# Nanobody substitutions against a PqqD family protein

The target is a PqqD family protein from Pseudonocardiaceae.

Target sequence: MRVRLEQPLTAEVDAEGRLMLIVPGTGASFRFEAEHTGMWIALRRHGGRLDEASRALARRWDVELSAVREDLGRWVSHLCAIGLAHLD

Starting nanobody, numbered sequentially along the chain: EVQLLESGGGEVQPGGSLRLSCAASGFIFRISAMSWYRQAPGKQREWVSVIDSDGGTNYAESVKGRFTISRDNAKNTLYLQMSSLRAEDTAVYYCAKIISALVNNPNGANYYWGQGTLVTVKP

The two are predicted to dock like this:
């Protein structure tokens, strides 16, 4: 499965490492936490491919792959629910 | 499934102390920011404190110097040590994990919540 953006987003990271995603047309801004910055970077680096992003995060965080798949999947589902992404 | 289970509430005299606990499961606790909120009868739920994955903390002005948030990553447990309790601290206390916040819209925030634990400070 691959995560695709519904539209281009501006991504910013604050001094505490928290992710902000900004919808350019409306200016709507969503703030997430530092763990979501990691998830975002992994998804962008791996072309939205969930399996590849999950494996990279499992190594980076030294966490079981199944736990990462669950947490990343949950966050991606949230991005879909708020209209920022969809799954292919 | 994300689960947050609070405990440690009870009745206490003014000036007393309590420690709240929140057992967390279903997500990677040690990388997550965690918060406490409270809701007094007839009031809106209000933020109390946050702790990030690196141990950085922040507090609402009304509780600074009296409350201490902490975490035990080995036990997947969040704590709130409350001291110098006052009648205005009477509330249901909730453990929370934020999902997202829509900036400049307080109704646009999404959380996972526990069921809450009641703290009553007697008059």
């Amino acid at each position: 499965m691959r995560v695709r953006l519904e539209q281009p987003l501006t991504a910013e990271v604050d001094a505490e490492g928290r992710l902000m995603l900004i919808v350019p047309g409306t200016g709507a801004s969503f703030r997430f936490e530092a763990e979501h910055t990691g998830m975002w970077i992994a998804l962008r680096r791996h072309g939205g491919r969930l399996d590849e992003a999950s494996r990279a995060l499992a190594r980076r965080w030294d966490v079981e792959l199944s736990a990462v798949r669950e947490d990343l999947g949950r966050w991606v589902s949230h991005l879909c629910a708020i209209g920022l992404a969809h799954l292919d | 499934e994300v689960q947050l289970l609070e405990s440690g509430g009870g009745e206490v005299q003014p000036g007393g102390s309590l420690r709240l606990s929140c057992a967390a499961s279903g997500f990677i606790f040690r990388i997550s920011a965690m918060s406490w909120y409270r809701q007094a009868p007839g009031k809106q739920r209000e933020w109390v404190s946050v702790i990030d994955s690196d141990g950085g903390t922040n507090y609402a002005e009304s509780v600074k110097g009296r409350f201490t948030i902490s975490r035990d990553n080995a036990k997947n447990t969040l704590y709130l040590q409350m001291s110098s309790l006052r009648a205005e601290d009477t509330a249901v206390y909730y453990c929370a994990k934020i999902i997202s916040a829509l900036v400049n819209n307080p109704n646009g925030a999404n959380y996972y919540w526990g069921q809450g634990t009641l703290v009553t400070v007697k008059p």

All structures and binding changes described here are computational predictions, not experimental observations.

## Ile31 to Asn

The first mutant changes Ile31 to Asn in the binder's CDR1, and computed binding goes down sharply. Ile31 rests against the target's Glu35 and Trp61, whereas with Asn the nanobody cannot be placed reliably on the target. A polar amide is probably a poor replacement for an aliphatic side chain beside the tryptophan ring. The starting design remains the running best.

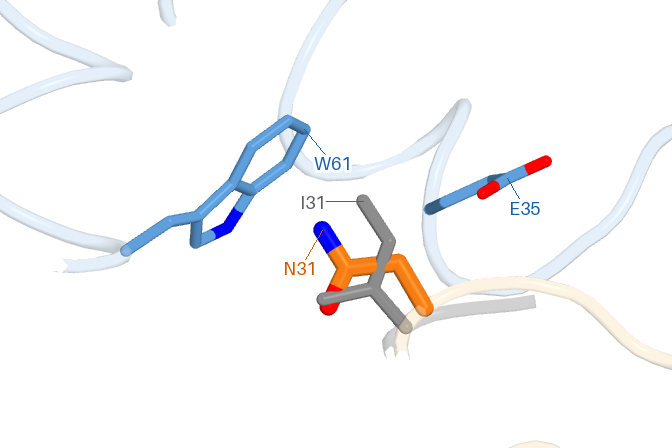
Ile31 to Asn, with the old side chain in gray, the new one in orange, and target Glu35 and Trp61 in blue. Only one of the repeated predictions is pictured each time, with dashes for its possible hydrogen bonds; the text counts only contacts that most of the models share.

## Ile28 to Asn

Changing Ile28 to Asn, also in CDR1, is computed to be strongly unfavorable. Ile28 lies against target Val63, Ala67, Val68 and Asp71, and its backbone hydrogen-bonds to Asp71. The mutant has no dependable binding geometry. This patch is mostly nonpolar, so the likely cost is burying an amide where a hydrocarbon fits. Ile28 stays.

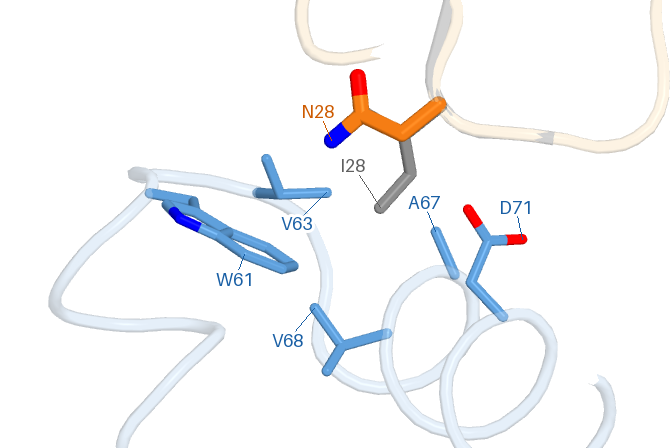
Ile28 to Asn, laid onto the earlier design's pose, with target Trp61, Val63, Ala67, Val68 and Asp71.

## Ser32 to Asn

With Ser32 to Asn in CDR1, the modelled interaction gets much weaker. Ser32 only grazes target Glu35, yet the mutant's position on the target becomes uncertain. So light a contact does not explain the loss, although there may be too little room for a larger side chain. The running best keeps serine.

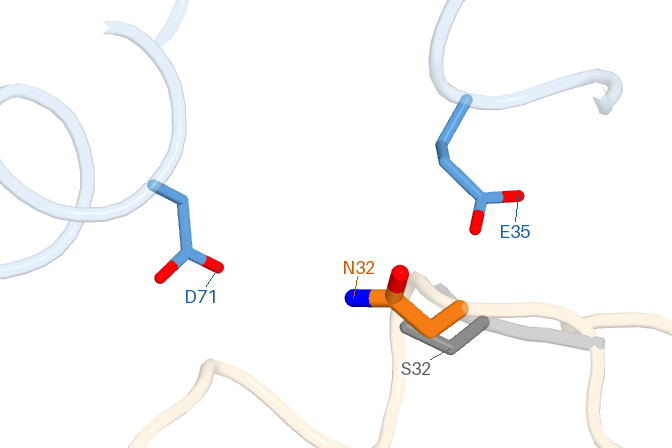
Ser32 to Asn, shown with target Glu35 and Asp71.

## Phe27 to Leu and Ser100 to Gly

This mutant pairs Phe27 to Leu in CDR1 with Ser100 to Gly in CDR3, and computed binding falls steeply. Phe27 only brushes target Asp71 and Arg74, while Ser100 sits against target Phe32 and His78 and hydrogen-bonds to the histidine. No reliable complex emerges for the mutant. Glycine removes the hydroxyl and may loosen CDR3, and leucine may support CDR1 less well, but the effects cannot be separated. Neither substitution is kept.

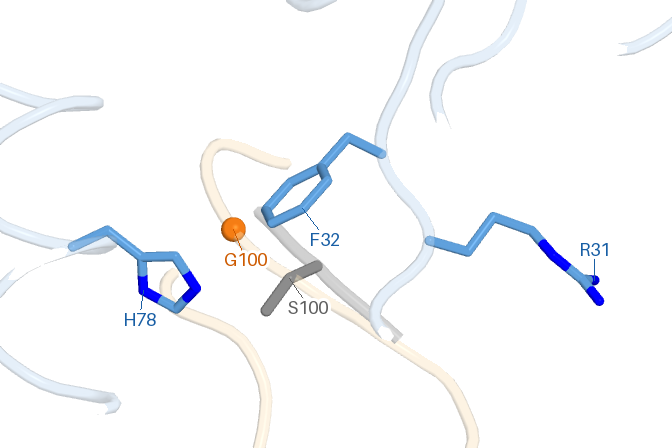
Ser100 to Gly, shown with target Arg31, Phe32 and His78.

## Ile31 to Trp and Ile99 to Trp

Together, Ile31 to Trp in CDR1 and Ile99 to Trp in CDR3 are computed to be highly unfavorable. In the running best, Ile31 meets target Glu35 and Trp61, and Ile99 meets target His78. The mutant's placement is too uncertain to assign contacts. Tryptophan is hydrophobic but much bulkier, so crowding at either site is plausible. Both isoleucines remain.

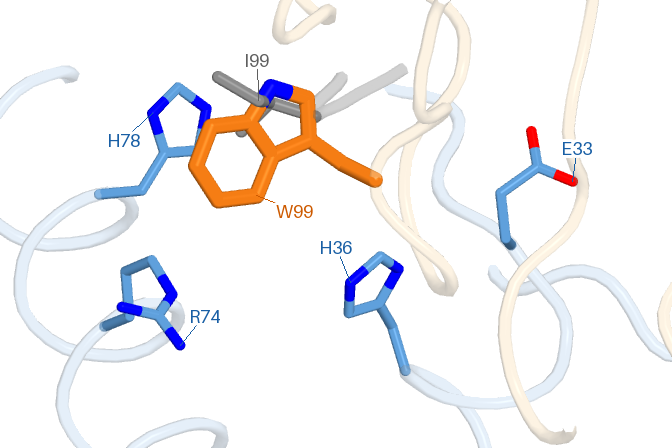
Ile99 to Trp, laid onto the earlier design's pose, with target Glu33, His36, Arg74 and His78.

## Ala101 to Ile

Changing Ala101 to Ile in CDR3 makes computed binding go up. Ala101 forms a main-chain hydrogen bond with the backbone of Arg31, in a target strand. Isoleucine preserves that bond and adds packing against Arg31, while binder Val103 gains a contact with target Met20. A β-branched side chain favors an extended backbone and can cover the aliphatic part of an arginine, either of which could help. This mutant becomes the running best.

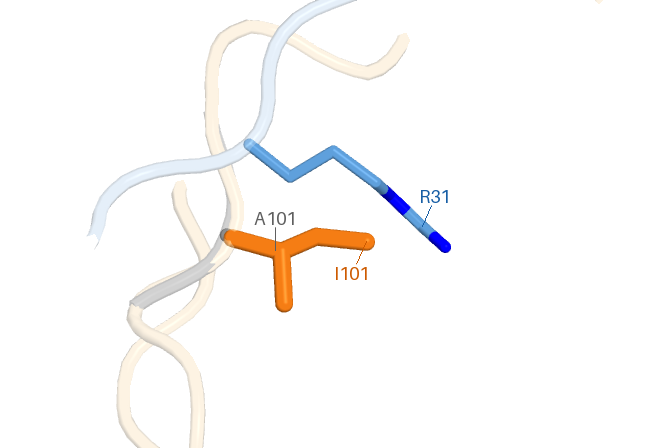
Ala101 to Ile, shown with target Arg31.

## Tyr112 to Gln

The modelled interaction gets weaker with Tyr112 to Gln in CDR3. Tyr112 leans on Arg74 in a target helix, whereas glutamine finds no lasting partner on the target. The contact between binder Val103 and target Met20 also disappears. An aromatic ring probably offers the arginine a broader surface than a flexible amide can. Tyrosine is retained.

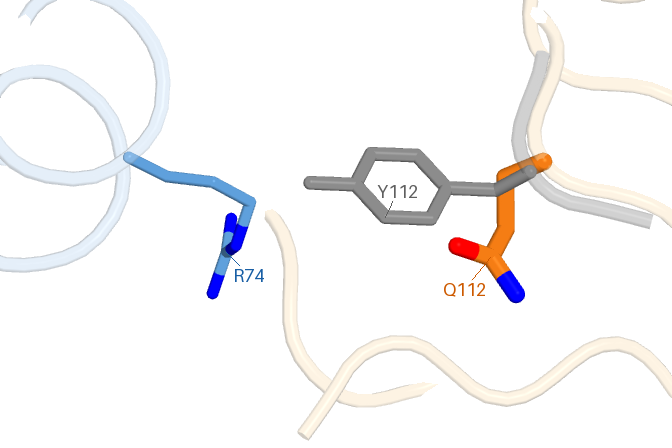
Tyr112 to Gln, shown with target Arg74.

## Ser100 to Phe and Tyr112 to Arg

Combining Ser100 to Phe with Tyr112 to Arg in CDR3 sends computed binding far down. The original residues contact target Phe32 and His78 (Ser100) and target Arg74 (Tyr112), and the mutant has no trustworthy docked arrangement. Phenylalanine may overfill the serine's site and lacks its hydroxyl, while the new arginine may repel Arg74. Either could be responsible, and both are set aside.

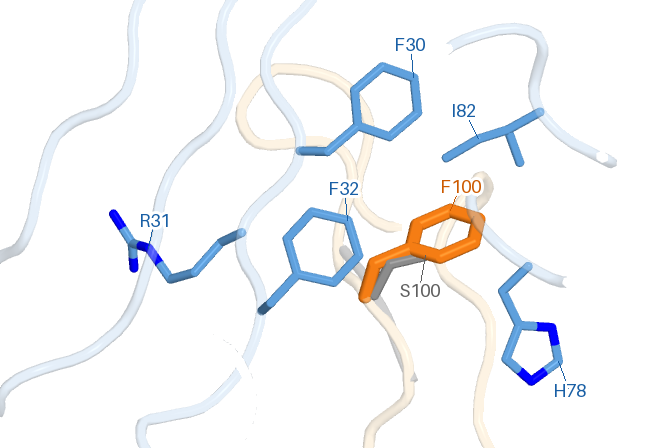
Ser100 to Phe, shown with target Phe30, Arg31, Phe32, His78 and Ile82.

## Arg30 to Tyr and Ser100 to Gly

Arg30 to Tyr in CDR1, made with Ser100 to Gly in CDR3, is computed to be very unfavorable. Binder Arg30 hydrogen-bonds to the backbone of target Trp61 and Asp62, and Ser100 to target His78. With both replaced, the binding mode is unresolved. Both mutants containing Gly100 do badly, which casts suspicion on it, but neither tests it alone. The running best is unchanged.

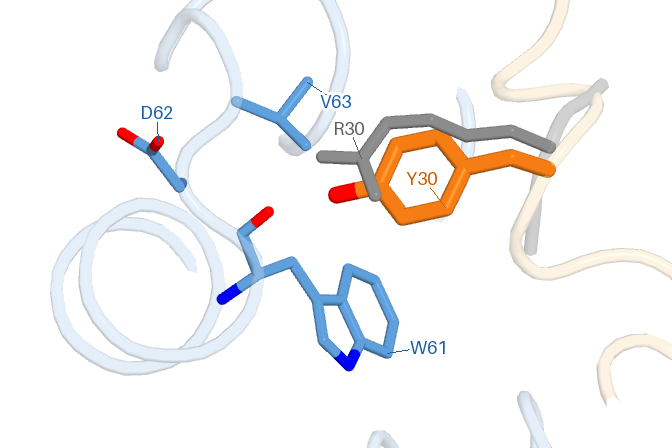
Arg30 to Tyr, shown with target Trp61, Asp62 and Val63.

## Arg30 to Lys and Gly56 to Ser

With Arg30 to Lys in CDR1 and Gly56 to Ser in CDR2, the modelled interaction gets stronger. Lysine maintains the hydrogen bonding to the backbone of target Trp61 and Asp62, consistent with a flexible, positively charged donor suiting this spot. Binder Ile28 also gains contact with Trp61. Position 56 has no persistent target contact as either glycine or serine, though an indirect effect is possible, so the gain belongs to the pair. Both are carried forward.

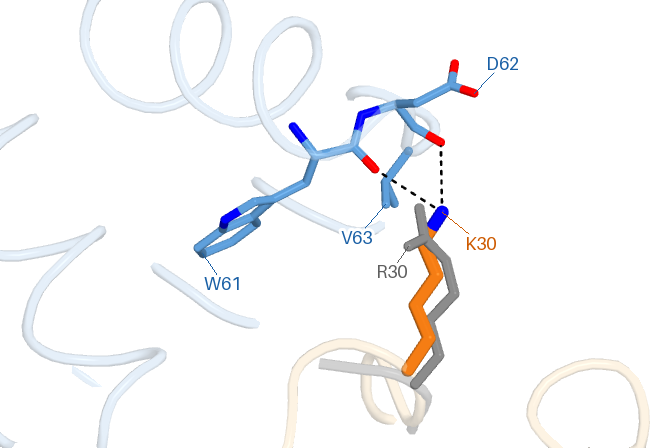
Arg30 to Lys, shown with target Trp61, Asp62 and Val63.

## Tyr111 to Ala

The CDR3 substitution Tyr111 to Ala is computed to be favorable. Neither residue consistently touches the target, and binder Ile28 loses its contact with target Trp61, so the contacts do not account for the gain. Removing the ring might let the loop settle more easily into its bound shape. Ala111 joins the running best.

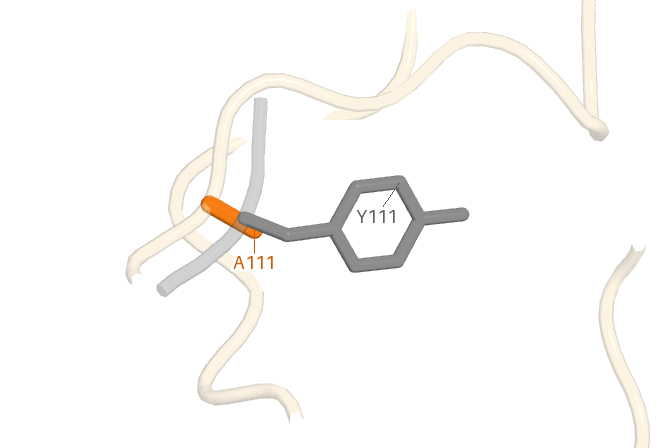
Tyr111 to Ala, with no target residue close enough to be drawn.

## Leu102 to Val and Ala109 to Val

Computed binding goes up when Leu102 to Val and Ala109 to Val are made together in CDR3. Val102 lies against target Phe30 as leucine does, and position 109 makes no stable target contact before or after. Valine's preference for extended conformations may help position 102 run alongside the target strand, but a contribution from Val109 cannot be excluded. The double mutant becomes the running best.

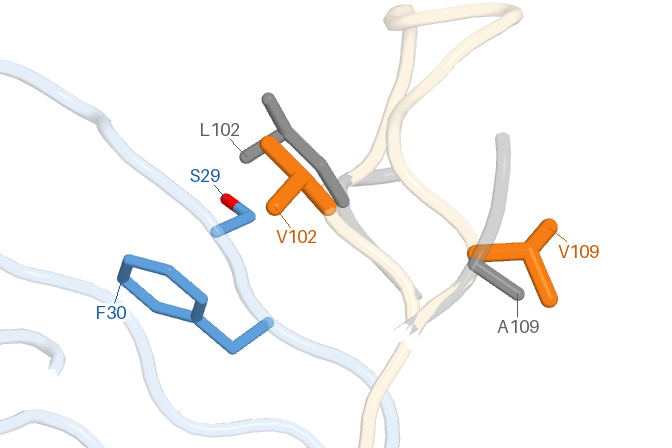
Leu102 to Val and Ala109 to Val, shown with target Ser29 and Phe30.

## Asp52 to Glu and Ile98 to Asp

This mutant carries Asp52 to Glu in CDR2 and Ile98 to Asp in CDR3, and the modelled interaction weakens. Asp52 has only a glancing contact with target Glu16, and Ile98 rests on target Glu33. Asp98 still touches Glu33, but both new carboxylates now lie close to that acidic residue. Charge repulsion from one or both is the likely cause, and neither substitution is adopted.

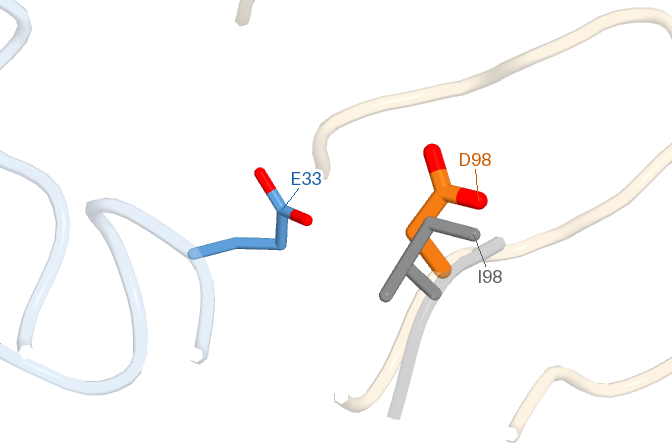
Ile98 to Asp, shown with target Glu33.

## Ile31 to Val

Changing Ile31 to Val in CDR1 leaves computed binding about the same. Valine keeps the contact with target Trp61 and loses the one with target Glu35, while binder Ile28 picks up Trp61. Set beside the asparagine mutant, this suggests that nonpolar contact with the tryptophan matters more here than reaching Glu35. The running best retains isoleucine.

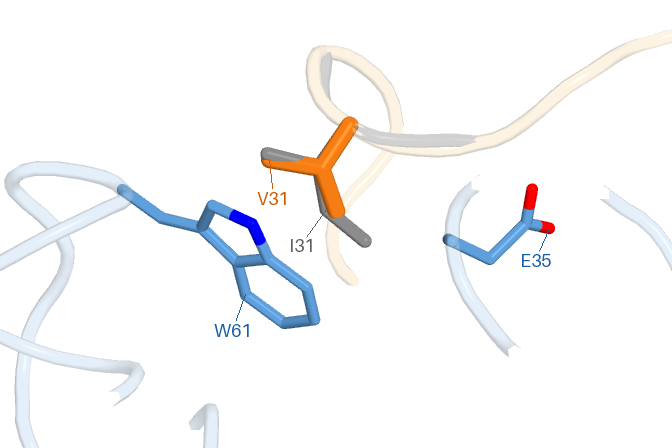
Ile31 to Val, shown with target Glu35 and Trp61.

## Ala33 to Lys

Ala33 to Lys in CDR1 is computed to be strongly unfavorable. Alanine sits against target Glu33 and hydrogen-bonds through its backbone to target Glu35. Lysine keeps both interactions and adds a salt bridge to Glu33, but it also approaches target Arg18. Repulsion from that arginine, perhaps with the cost of stripping water from the lysine, appears to outweigh the new ion pair. Alanine stays.

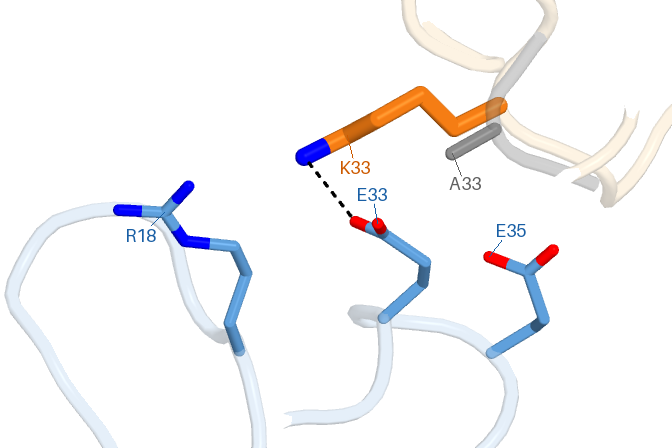
Ala33 to Lys, shown with target Arg18, Glu33 and Glu35.

## Gly26 to Ser and Val102 to Glu

The modelled interaction is essentially unchanged by Gly26 to Ser in CDR1 with Val102 to Glu in CDR3. Ser26 preserves the backbone hydrogen bond to target Arg74, and Glu102 still lies against target Phe30, presumably through its methylene groups. Binder Val103 gains contact with target Met20, but that contact also appears in both favorable and unfavorable mutants, making it a poor guide. The two positions seem tolerant, unless opposing effects cancel. The pair is not carried forward.

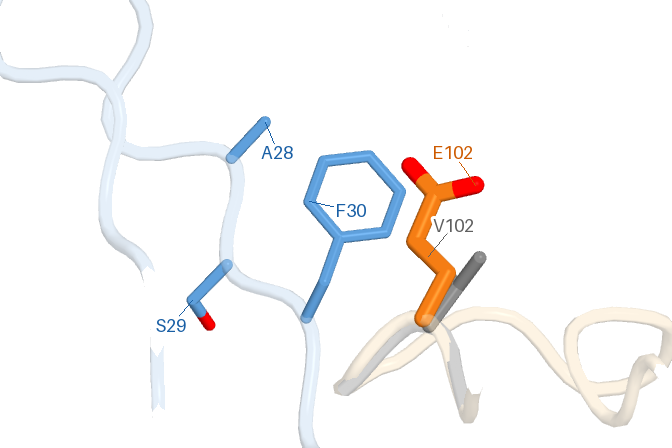
Val102 to Glu, shown with target Ala28, Ser29 and Phe30.

## The final design and what the predictions favor

The best design overall carries Arg30 to Lys, Gly56 to Ser, Ala101 to Ile, Leu102 to Val, Ala109 to Val and Tyr111 to Ala. Its computed binding is far above that of the start, and its interface is predicted with confidence.

Final sequence: EVQLLESGGGEVQPGGSLRLSCAASGFIFKISAMSWYRQAPGKQREWVSVIDSDGSTNYAESVKGRFTISRDNAKNTLYLQMSSLRAEDTAVYYCAKIISIVVNNPNGVNAYWGQGTLVTVKP

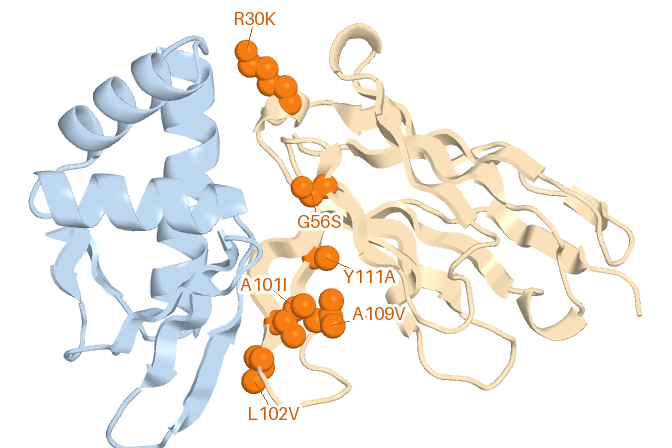
The final complex, with the target in pale blue, the binder in pale orange and the side chains that differ from the start as orange spheres.

In CDR1, the predictions favor aliphatic side chains on the target's nonpolar patch: Ile28 against Val63, Ala67 and Val68, and Ile or Val at 31 against Trp61. Lys or Arg at binder position 30 supplies hydrogen bonds to the neighboring target backbone. The small residues Ser32 and Ala33 are preferred to the larger ones tried.

In CDR3, they favor backbone pairing of positions 101 and 103 with target Arg31 and Ser29. Ile is preferred to Ala at 101, although its added packing does not persist in the final model, and position 102 accepts varied side chains against target Phe30. Binder Ile99, Ser100 and Asn110 gather around target His78, Ile98 covers target Glu33, and Lys97, never varied, forms a salt bridge with target Glu35. Ala is preferred to Tyr at 111, and Tyr to Gln at 112, even though neither position is among the final model's contacts.

The predictions argue against polar amides at binder positions 28 and 31, and against a lysine at 33 that reaches toward target Arg18. On the less certain evidence of paired substitutions, they also discourage adding acidic groups near target Glu33, placing tryptophans at 31 and 99, and replacing Ser100 with glycine or a bulky ring.